# Mutating a minibinder against a Prevotella DUF4827 protein

The target was a DUF4827 domain-containing protein from unclassified Prevotella.

Target sequence: MKKILFIMIALAAVLSSCNDYETYGDKKEKERTAIAKFIADRSIVVISEDQFNQQGHTTNVSRNEYVKLDKSGVYMQIERVGCGSALQDGETTRLVCRFSEYDILQDTASVTNNDPDIYYRGKSVVTLPDIVQISRTSGSFTASFESGLMLLVNQSASVPSGWLVPLSYIKVGRPQSLTDECAKVHLIVPHSQGHARASSNVSPYYYEITYQRES

Starting binder: MEWVEAIAWFLEDLLPFAKGKERKEIEKALKEAKEIVKNGKFVKDGKLIDLSKEEYKKAFKEAVASAEKALKKIGGQKLLKEELEILKKGVKYV

Predicted structure:
Amino acid sequence: MKKILFIMIALAAVLSSCNDYETYGDKKEKERTAIAKFIADRSIVVISEDQFNQQGHTTNVSRNEYVKLDKSGVYMQIERVGCGSALQDGETTRLVCRFSEYDILQDTASVTNNDPDIYYRGKSVVTLPDIVQISRTSGSFTASFESGLMLLVNQSASVPSGWLVPLSYIKVGRPQSLTDECAKVHLIVPHSQGHARASSNVSPYYYEITYQRES
Amino acid sequence: MEWVEAIAWFLEDLLPFAKGKERKEIEKALKEAKEIVKNGKFVKDGKLIDLSKEEYKKAFKEAVASAEKALKKIGGQKLLKEELEILKKGVKYV
Repeated sequence: MKKILFIMIALAAVLSSCNDYETYGDKKEKERTAIAKFIADRSIVVISEDQFNQQGHTTNVSRNEYVKLDKSGVYMQIERVGCGSALQDGETTRLVCRFSEYDILQDTASVTNNDPDIYYRGKSVVTLPDIVQISRTSGSFTASFESGLMLLVNQSASVPSGWLVPLSYIKVGRPQSLTDECAKVHLIVPHSQGHARASSNVSPYYYEITYQRES
Repeated sequence: MEWVEAIAWFLEDLLPFAKGKERKEIEKALKEAKEIVKNGKFVKDGKLIDLSKEEYKKAFKEAVASAEKALKKIGGQKLLKEELEILKKGVKYV
């Protein structure tokens, strides 16, 4: 009786100390610090949006340039601009996406449909691309996951806003010749531009994404 | 059925580079793969059948080997090589 009560009191004290909450401001500071560390560890060269515009919307891959876009707070490298055409105003189509997600706070690989050895959930759904239904109207994008791993893992059709950011700058044609390549981007996505769980946890994610039209 | 669908996506990406007899073979394989995905079962002699786990693994391994041979013959794109690697790794998880 007395020993059990003492153990329970000690556990409650430990749990109370471990459960000190962080403010949203504290979590945002953790996010900012983690992004800064990720940038330093990866030798990322950040360029301003003004510089990106002056360069004709390019990022020098050999210098490992990422542009920080001011409105979204997304850091973007365009590794491959793609082939064919960009999404056009008035267009509704499906995009075929391959991606890897990296948890910047936890410093670990997360969800991917690019490598079953990194991520597998006992189903070969991880070998499928993600299908995104998307429309462009007056420069704005509306998108939802129609199928694939992001829909499954997050139980949501909502596409992270950060995934839409590159679509103003890349071509999303499907390769038709041996010299064509599909678009490929690298993204550091702050929590406000991420999926619902990223927003709730104030967690930034790193993505590598390829985009091409279904047809 | 996801591995059959993954093969179908590879074949769709390969198809633009294929010509003549090889293109016709890929079109036929793609049509068959799409029917399997739609029906949720394999088709043999016009009938829907189930495969054992061992039969699925063997079929997927053979399909990946065929996809690799087709890619080598038609010519490699970076995307297609990446997709083939995904499929090859996938064999051990069937």

Every structure and outcome here reflects how a prediction model saw the interface, and none was measured in a laboratory.

## Tryptophan 9 to asparagine, glutamine 77 to aspartate

This mutant was predicted to impair binding severely. Trp9, in the binder's first helix, had rested against target Val96, Pro129, Ile131 and Glu214, while Gln77, in a binder loop, had hydrogen-bonded to the backbone of target Ser177, Leu178 and Asp180. The mutant could not be placed reliably. Small, polar asparagine probably covered the largely hydrophobic patch poorly, although aspartate may also have contributed.

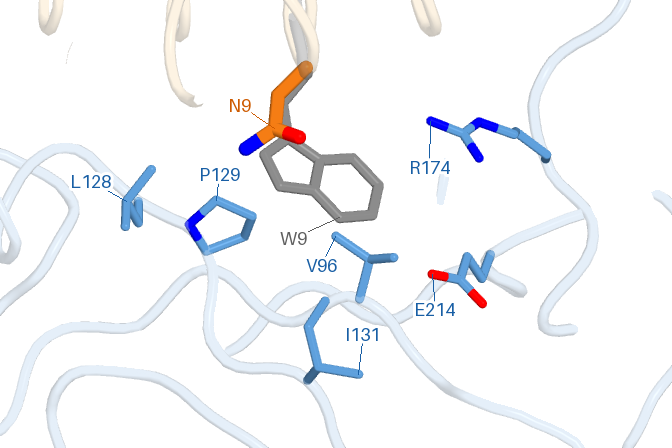
Tryptophan 9 (gray) to asparagine (orange), overlaid on the parent complex, with target residues including Val96, Pro129 and Ile131 in blue. These views use one predicted model apiece and draw its polar contacts as dashes; only those that persist from model to model count as bonds in the text.

## Tryptophan 9 to glutamate, phenylalanine 17 to lysine

A large predicted loss of binding followed, with no dependable docking. Binder Phe17, also in the first helix, had lain along the target loop from Pro175 to Leu178. Both replacements exchanged aromatic rings for charged groups, which are costly to bury.

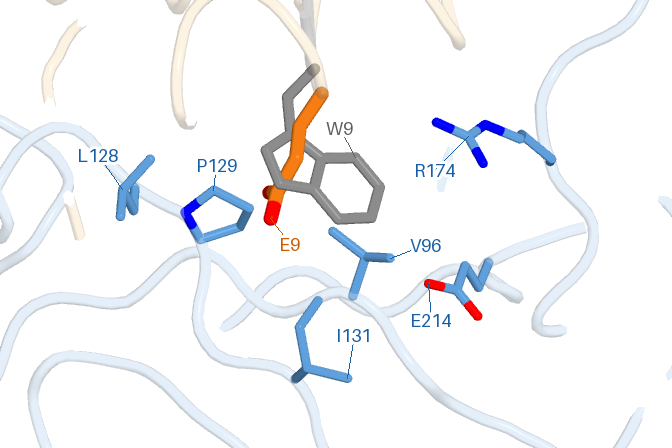
Tryptophan 9 to glutamate, overlaid on the parent complex near target Val96, Ile131 and Glu214.

## Glutamate 2 to threonine, tryptophan 9 to glutamate

Together, these were predicted to impair binding greatly. Binder Glu2 had touched target Ser124 and Leu128, but the mutant's position was uncertain. Glutamate 9, shared with the previous mutant, was the likelier cause, since it would bring negative charge to a nonpolar patch beside target Glu214.

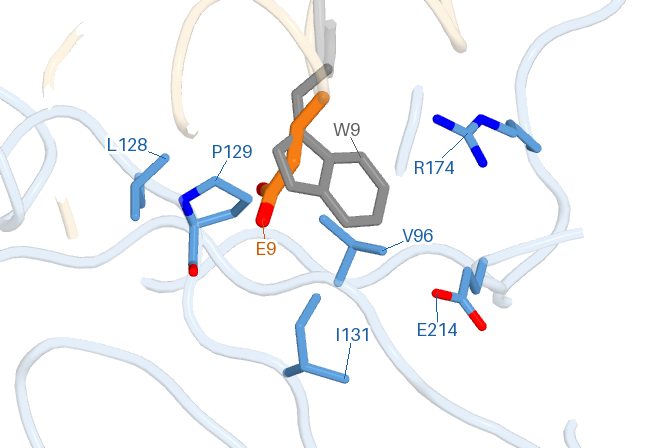
Tryptophan 9 to glutamate, superimposed on the parent complex beside target Pro129, Ile131 and Glu214.

## Phenylalanine 17 to leucine, tyrosine 56 to lysine

This pair was predicted to improve binding, and the mutant became the parent sequence. Binder Leu17 kept target Ser177 and Leu178 but gave up Pro175 and Gln176, and binder Gln77 lost its hydrogen bond to target Asp180. Position 56, in the third helix, had no lasting target contact either way. The contacts did not explain the gain. Leucine may have fitted the loop better, or lysine may have suited the binder's own fold.

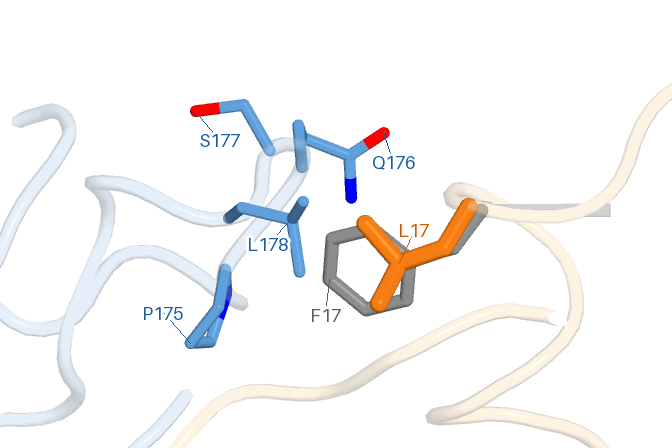
Phenylalanine 17 to leucine, beside target Pro175, Gln176, Ser177 and Leu178.

## Glutamate 35 to lysine, glutamine 77 to glutamate

Predicted binding improved, so both replacements joined the parent sequence. Position 35, in the binder's second helix, made no persistent target contact before or after. Glu77 gave up glutamine's hydrogen bond to target Ser177 and its contact with Leu178, while binder Leu79 left target Cys182. These losses could not account for the gain, but they suggested that the glutamine's contacts were dispensable.

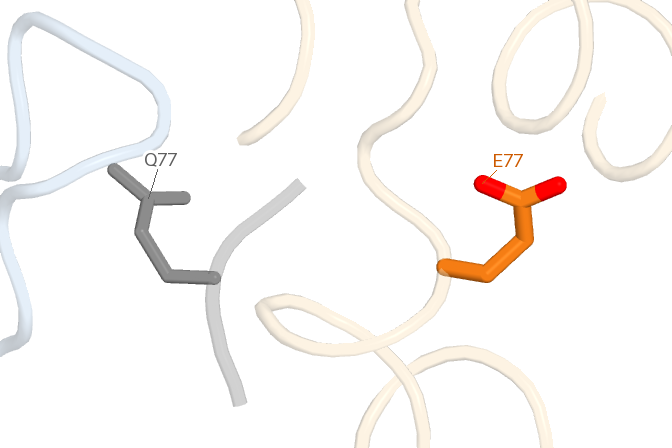
Glutamine 77 to glutamate, with the earlier binder overlaid on the new complex and no target residue near enough to draw.

## Isoleucine 86 to phenylalanine, lysine 92 to arginine

These replacements in the binder's fourth helix were predicted to impair binding sharply. Phe86 kept target Asn114 and Thr127 and added Asp115 and Pro116, but lost Arg98. Arg92 preserved the salt bridge to target Asp117. Binder Tyr93 gained target Tyr119, whereas binder Ala6 left target Thr127 and binder Lys89 packed less closely against the target's aspartates. The bulkier ring may have pushed the surfaces apart, though arginine could not be excluded as a cause.

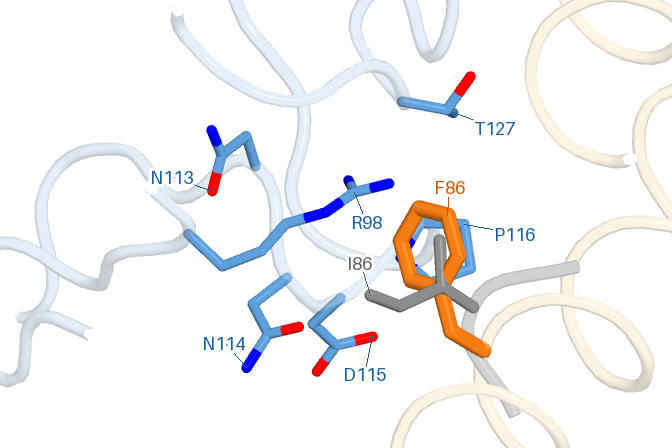
Isoleucine 86 to phenylalanine, among target Arg98, Asn114, Asp115, Pro116 and Thr127.

## Glutamate 2 to leucine, glutamate 5 to arginine

The mutant was predicted to impair binding. In the parent sequence, Glu2 hydrogen-bonded to target Ser124 and touched Leu128. Leucine, whose side chain cannot form hydrogen bonds, instead lay against Ser124 and Val125. Binder Arg5 retained glutamate's contact with target Leu128. The missing bond was a plausible cause, as was the loss of negative charge at this end of the helix.

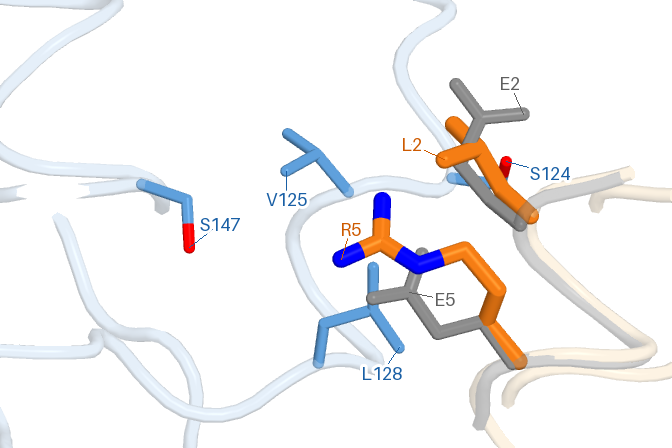
Glutamate 2 to leucine and glutamate 5 to arginine, near target Ser124, Val125 and Leu128.

## Glutamate 2 to asparagine, lysine 92 to glutamate

Here the predicted impairment was large, and no trustworthy complex emerged. Binder Lys92 had paired with target Asp117, so glutamate would turn an attraction into a likely repulsion. The shorter asparagine might also have struggled to reach target Ser124.

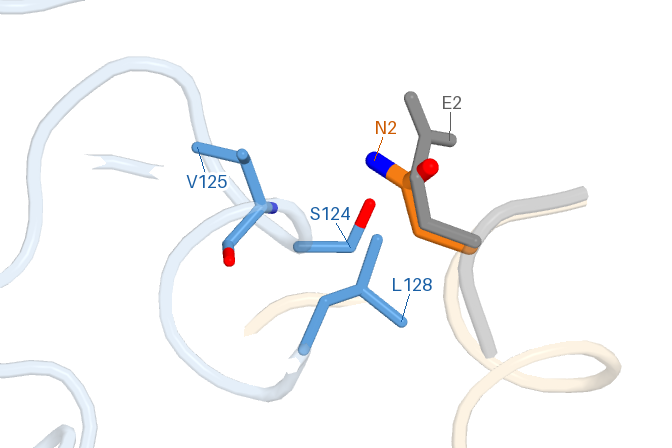
Glutamate 2 to asparagine, overlaid on the parent complex near target Ser124, Val125 and Leu128.

## Proline 16 to glutamine, leucine 79 to histidine

Binding was predicted to suffer greatly. Binder Pro16 had sat against target Gln176, and binder Leu79, in the fourth helix, against target Glu181. The mutant's placement was unreliable. Both replacements put polar groups where nonpolar side chains had met the same target loop, possibly loosening that edge of the interface.

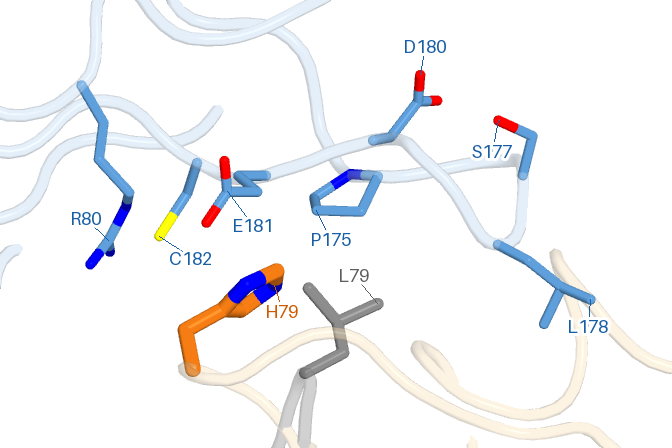
Leucine 79 to histidine, near target Leu178, Asp180, Glu181 and Cys182.

## Glutamate 5 to arginine, lysine 92 to valine

This combination was predicted to impair binding heavily. Arg5 only grazed target Leu128, and uncharged Val92 lost the salt bridge to target Asp117. Binder Lys89 picked up that bridge while packing less against target Asp115, and binder Glu83 paired with target Arg98. These new pairings apparently did not compensate, and binder Glu2 and Ala6 also lost their packing against target Ser124 and Thr127, respectively.

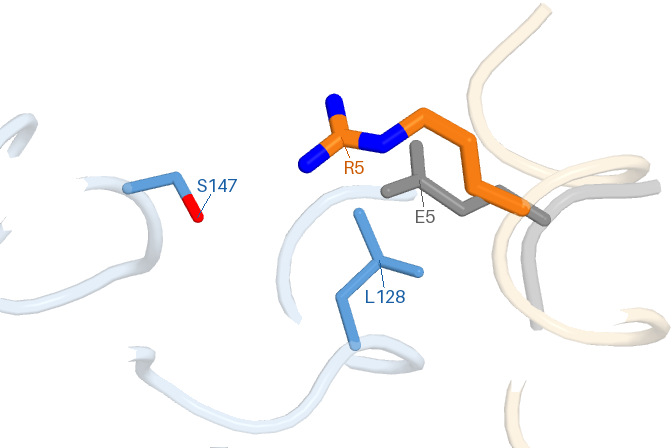
Glutamate 5 to arginine, beside target Leu128 and Ser147.

## Glutamate 12 to methionine, isoleucine 74 to valine

The prediction was for much weaker binding, with no credible docking. Binder Glu12 had only brushed target Arg174, and binder Ile74, in the third helix, had scarcely reached target Leu178. Such faint contacts explained little. Glutamate may have offered longer-range attraction to the arginine, or isoleucine may have supported the fold.

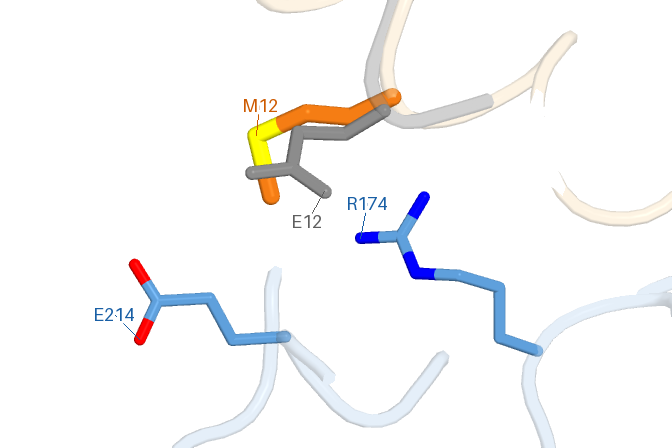
Glutamate 12 to methionine, near target Arg174 and Glu214.

## Proline 16 to glutamine, glycine 90 to leucine

These replacements were predicted to impair binding. Gln16 touched target Arg174 instead of Gln176, which binder Leu17 took up. In the fourth helix, Leu90 kept glycine's faint contact with target Pro116 but not with Thr127. Binder Glu2 lost both target Ser124, including the hydrogen bond, and Leu128, suggesting that one or both replacements had altered how the first helix sat.

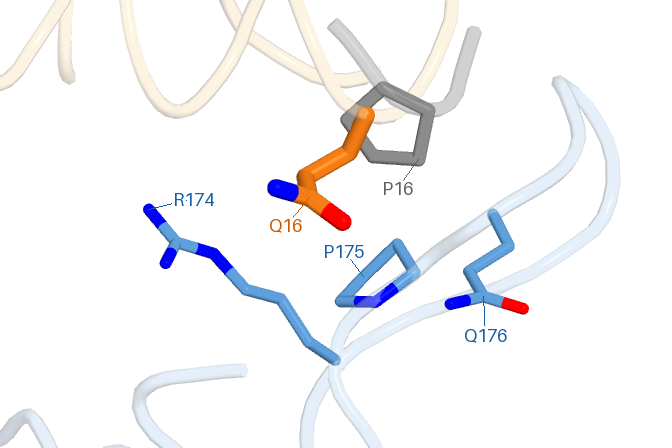
Proline 16 to glutamine, beside target Arg174, Pro175 and Gln176.

## Glutamate 2 to threonine, tryptophan 9 to alanine

A severe impairment of binding was predicted, and the binder found no convincing position. Alanine's methyl group could hardly span target Val96, Pro129 and Ile131 as tryptophan had. Threonine may additionally have been too short to bond with target Ser124.

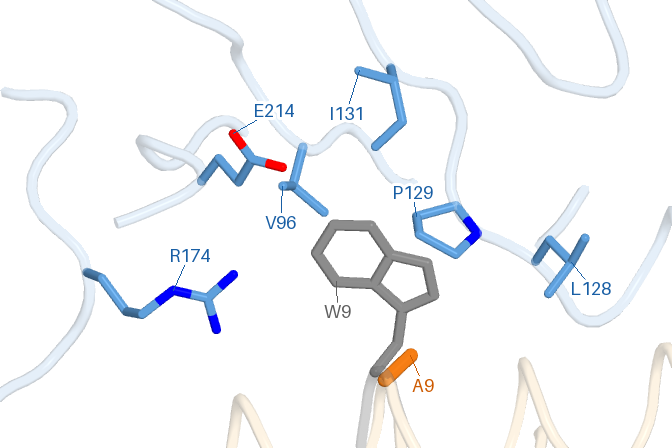
Tryptophan 9 to alanine, overlaid on the parent complex near target Val96, Pro129 and Ile131.

## Tryptophan 9 to phenylalanine, leucine 17 to tryptophan

This mutant, too, was predicted to impair binding greatly and could not be docked with confidence. Phenylalanine remained aromatic but offered less surface to target Val96, Pro129 and Ile131. Tryptophan 17 may have crowded target Ser177 and Leu178, where leucine had fitted.

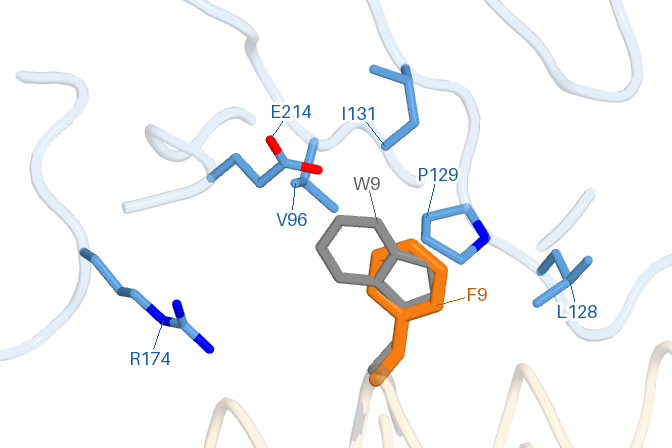
Tryptophan 9 to phenylalanine, near target Val96, Pro129, Ile131 and Glu214.

## Tryptophan 9 to phenylalanine, proline 16 to alanine

Predicted binding fell steeply, leaving the complex uncertain. Alanine removed the proline ring that had met target Gln176. Because Phe9 had now fared badly alongside different replacements, aromatic character alone seemed insufficient there, and tryptophan's larger ring system probably mattered.

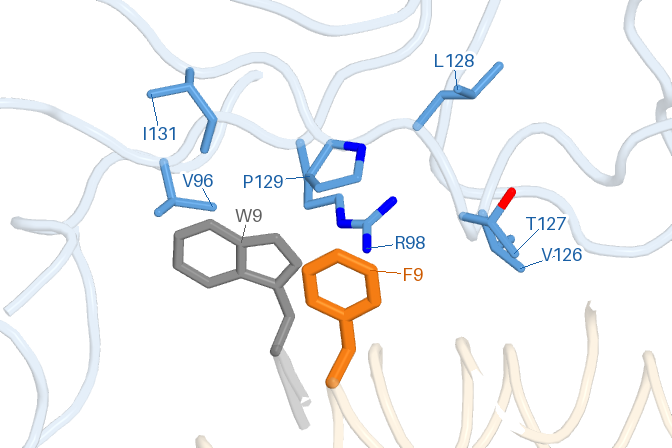
Tryptophan 9 to phenylalanine, near target Val96, Arg98, Thr127, Pro129 and Ile131.

## Glutamate 12 to leucine, lysine 92 to isoleucine

The pair was predicted to impair binding drastically. The binder shifted, and neither new side chain held a target contact. Beyond Lys92's salt bridge to target Asp117, the mutant lost binder Lys89's bridge to target Asp115 and binder Ala6's contact with target Thr127. Removing charges near oppositely charged target residues plausibly let the binder slide.

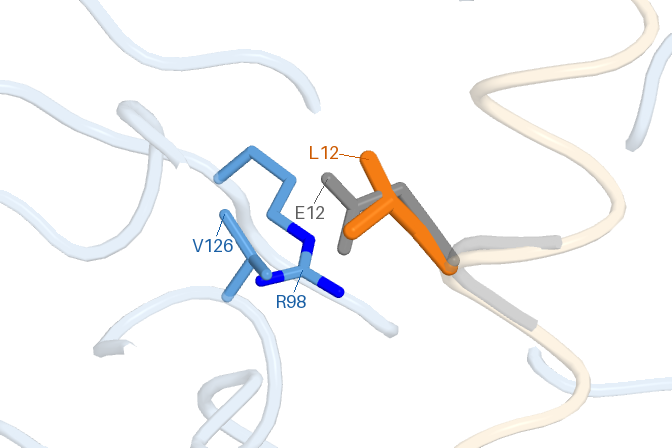
Glutamate 12 to leucine, with the parent binder overlaid on the new complex near target Arg98 and Val126.

## Proline 16 to lysine, leucine 79 to glutamate

These were predicted to impair binding severely, and no reliable arrangement was found. Both replacements gave up nonpolar contacts with the target loop. Glu79 would also face target Asp180 and Glu181, while Lys16 would approach target Arg174, so like charges may have repelled at either site.

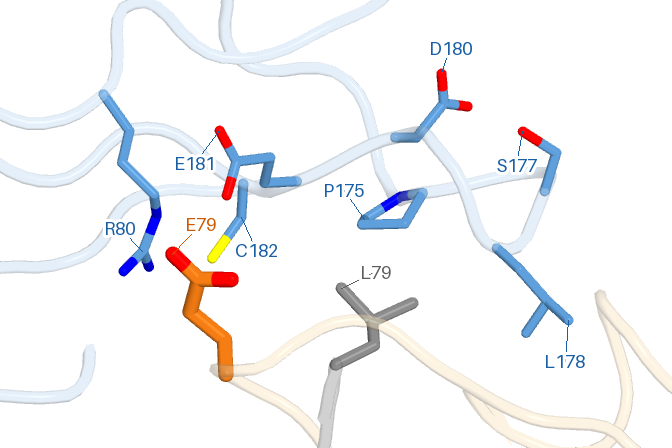
Leucine 79 to glutamate, overlaid on the parent complex near target Leu178, Asp180 and Glu181.

## The final design

The best design carried phenylalanine 17 to leucine, glutamate 35 to lysine, tyrosine 56 to lysine and glutamine 77 to glutamate. Its interface was confidently modelled, and it was predicted to bind far better than the starting binder.

Final binder: MEWVEAIAWFLEDLLPLAKGKERKEIEKALKEAKKIVKNGKFVKDGKLIDLSKEEKKKAFKEAVASAEKALKKIGGEKLLKEELEILKKGVKYV

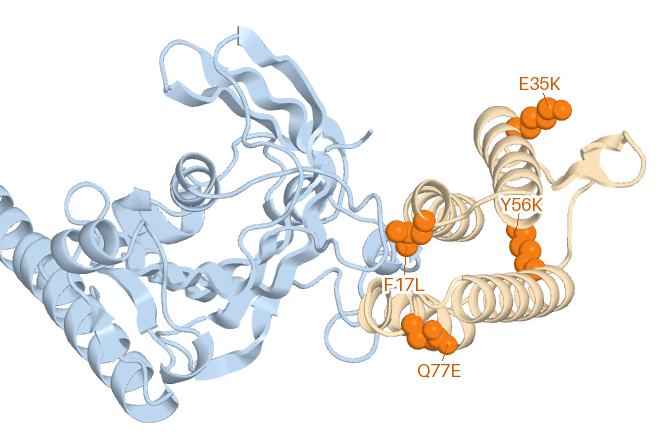
The whole final complex, with the target pale blue, the binder pale orange and side chains that differ from the start as orange spheres.

## What the target wanted from a binder

Replacements always came in pairs, so individual preferences remained inferences. In the binder's first helix, the predictions favored a large tryptophan at position 9 over target Val96, Pro129 and Ile131, a hydrogen-bonding Glu2 at target Ser124, and compact, nonpolar Pro16 and Leu17 along target Gln176 to Leu178. Binder Glu5 and Ala6 met target Leu128 and Thr127. Binder Asp13, bridging to target Arg174, was never varied.

In the fourth helix, they favored aliphatic Leu79 against target Glu181 and Ile86 against Arg98, Asn114 and Thr127, plus positive Lys92 opposite Asp117. Binder Lys89, paired with target Asp115, and Tyr93, hydrogen-bonded to target Asp117 and Tyr120, completed this surface but went untested.

The predictions argued against shrinking Trp9, removing the charge at binder positions 12 or 92, putting bulky rings at 17 or 86, and placing polar or charged side chains at 16 or 79.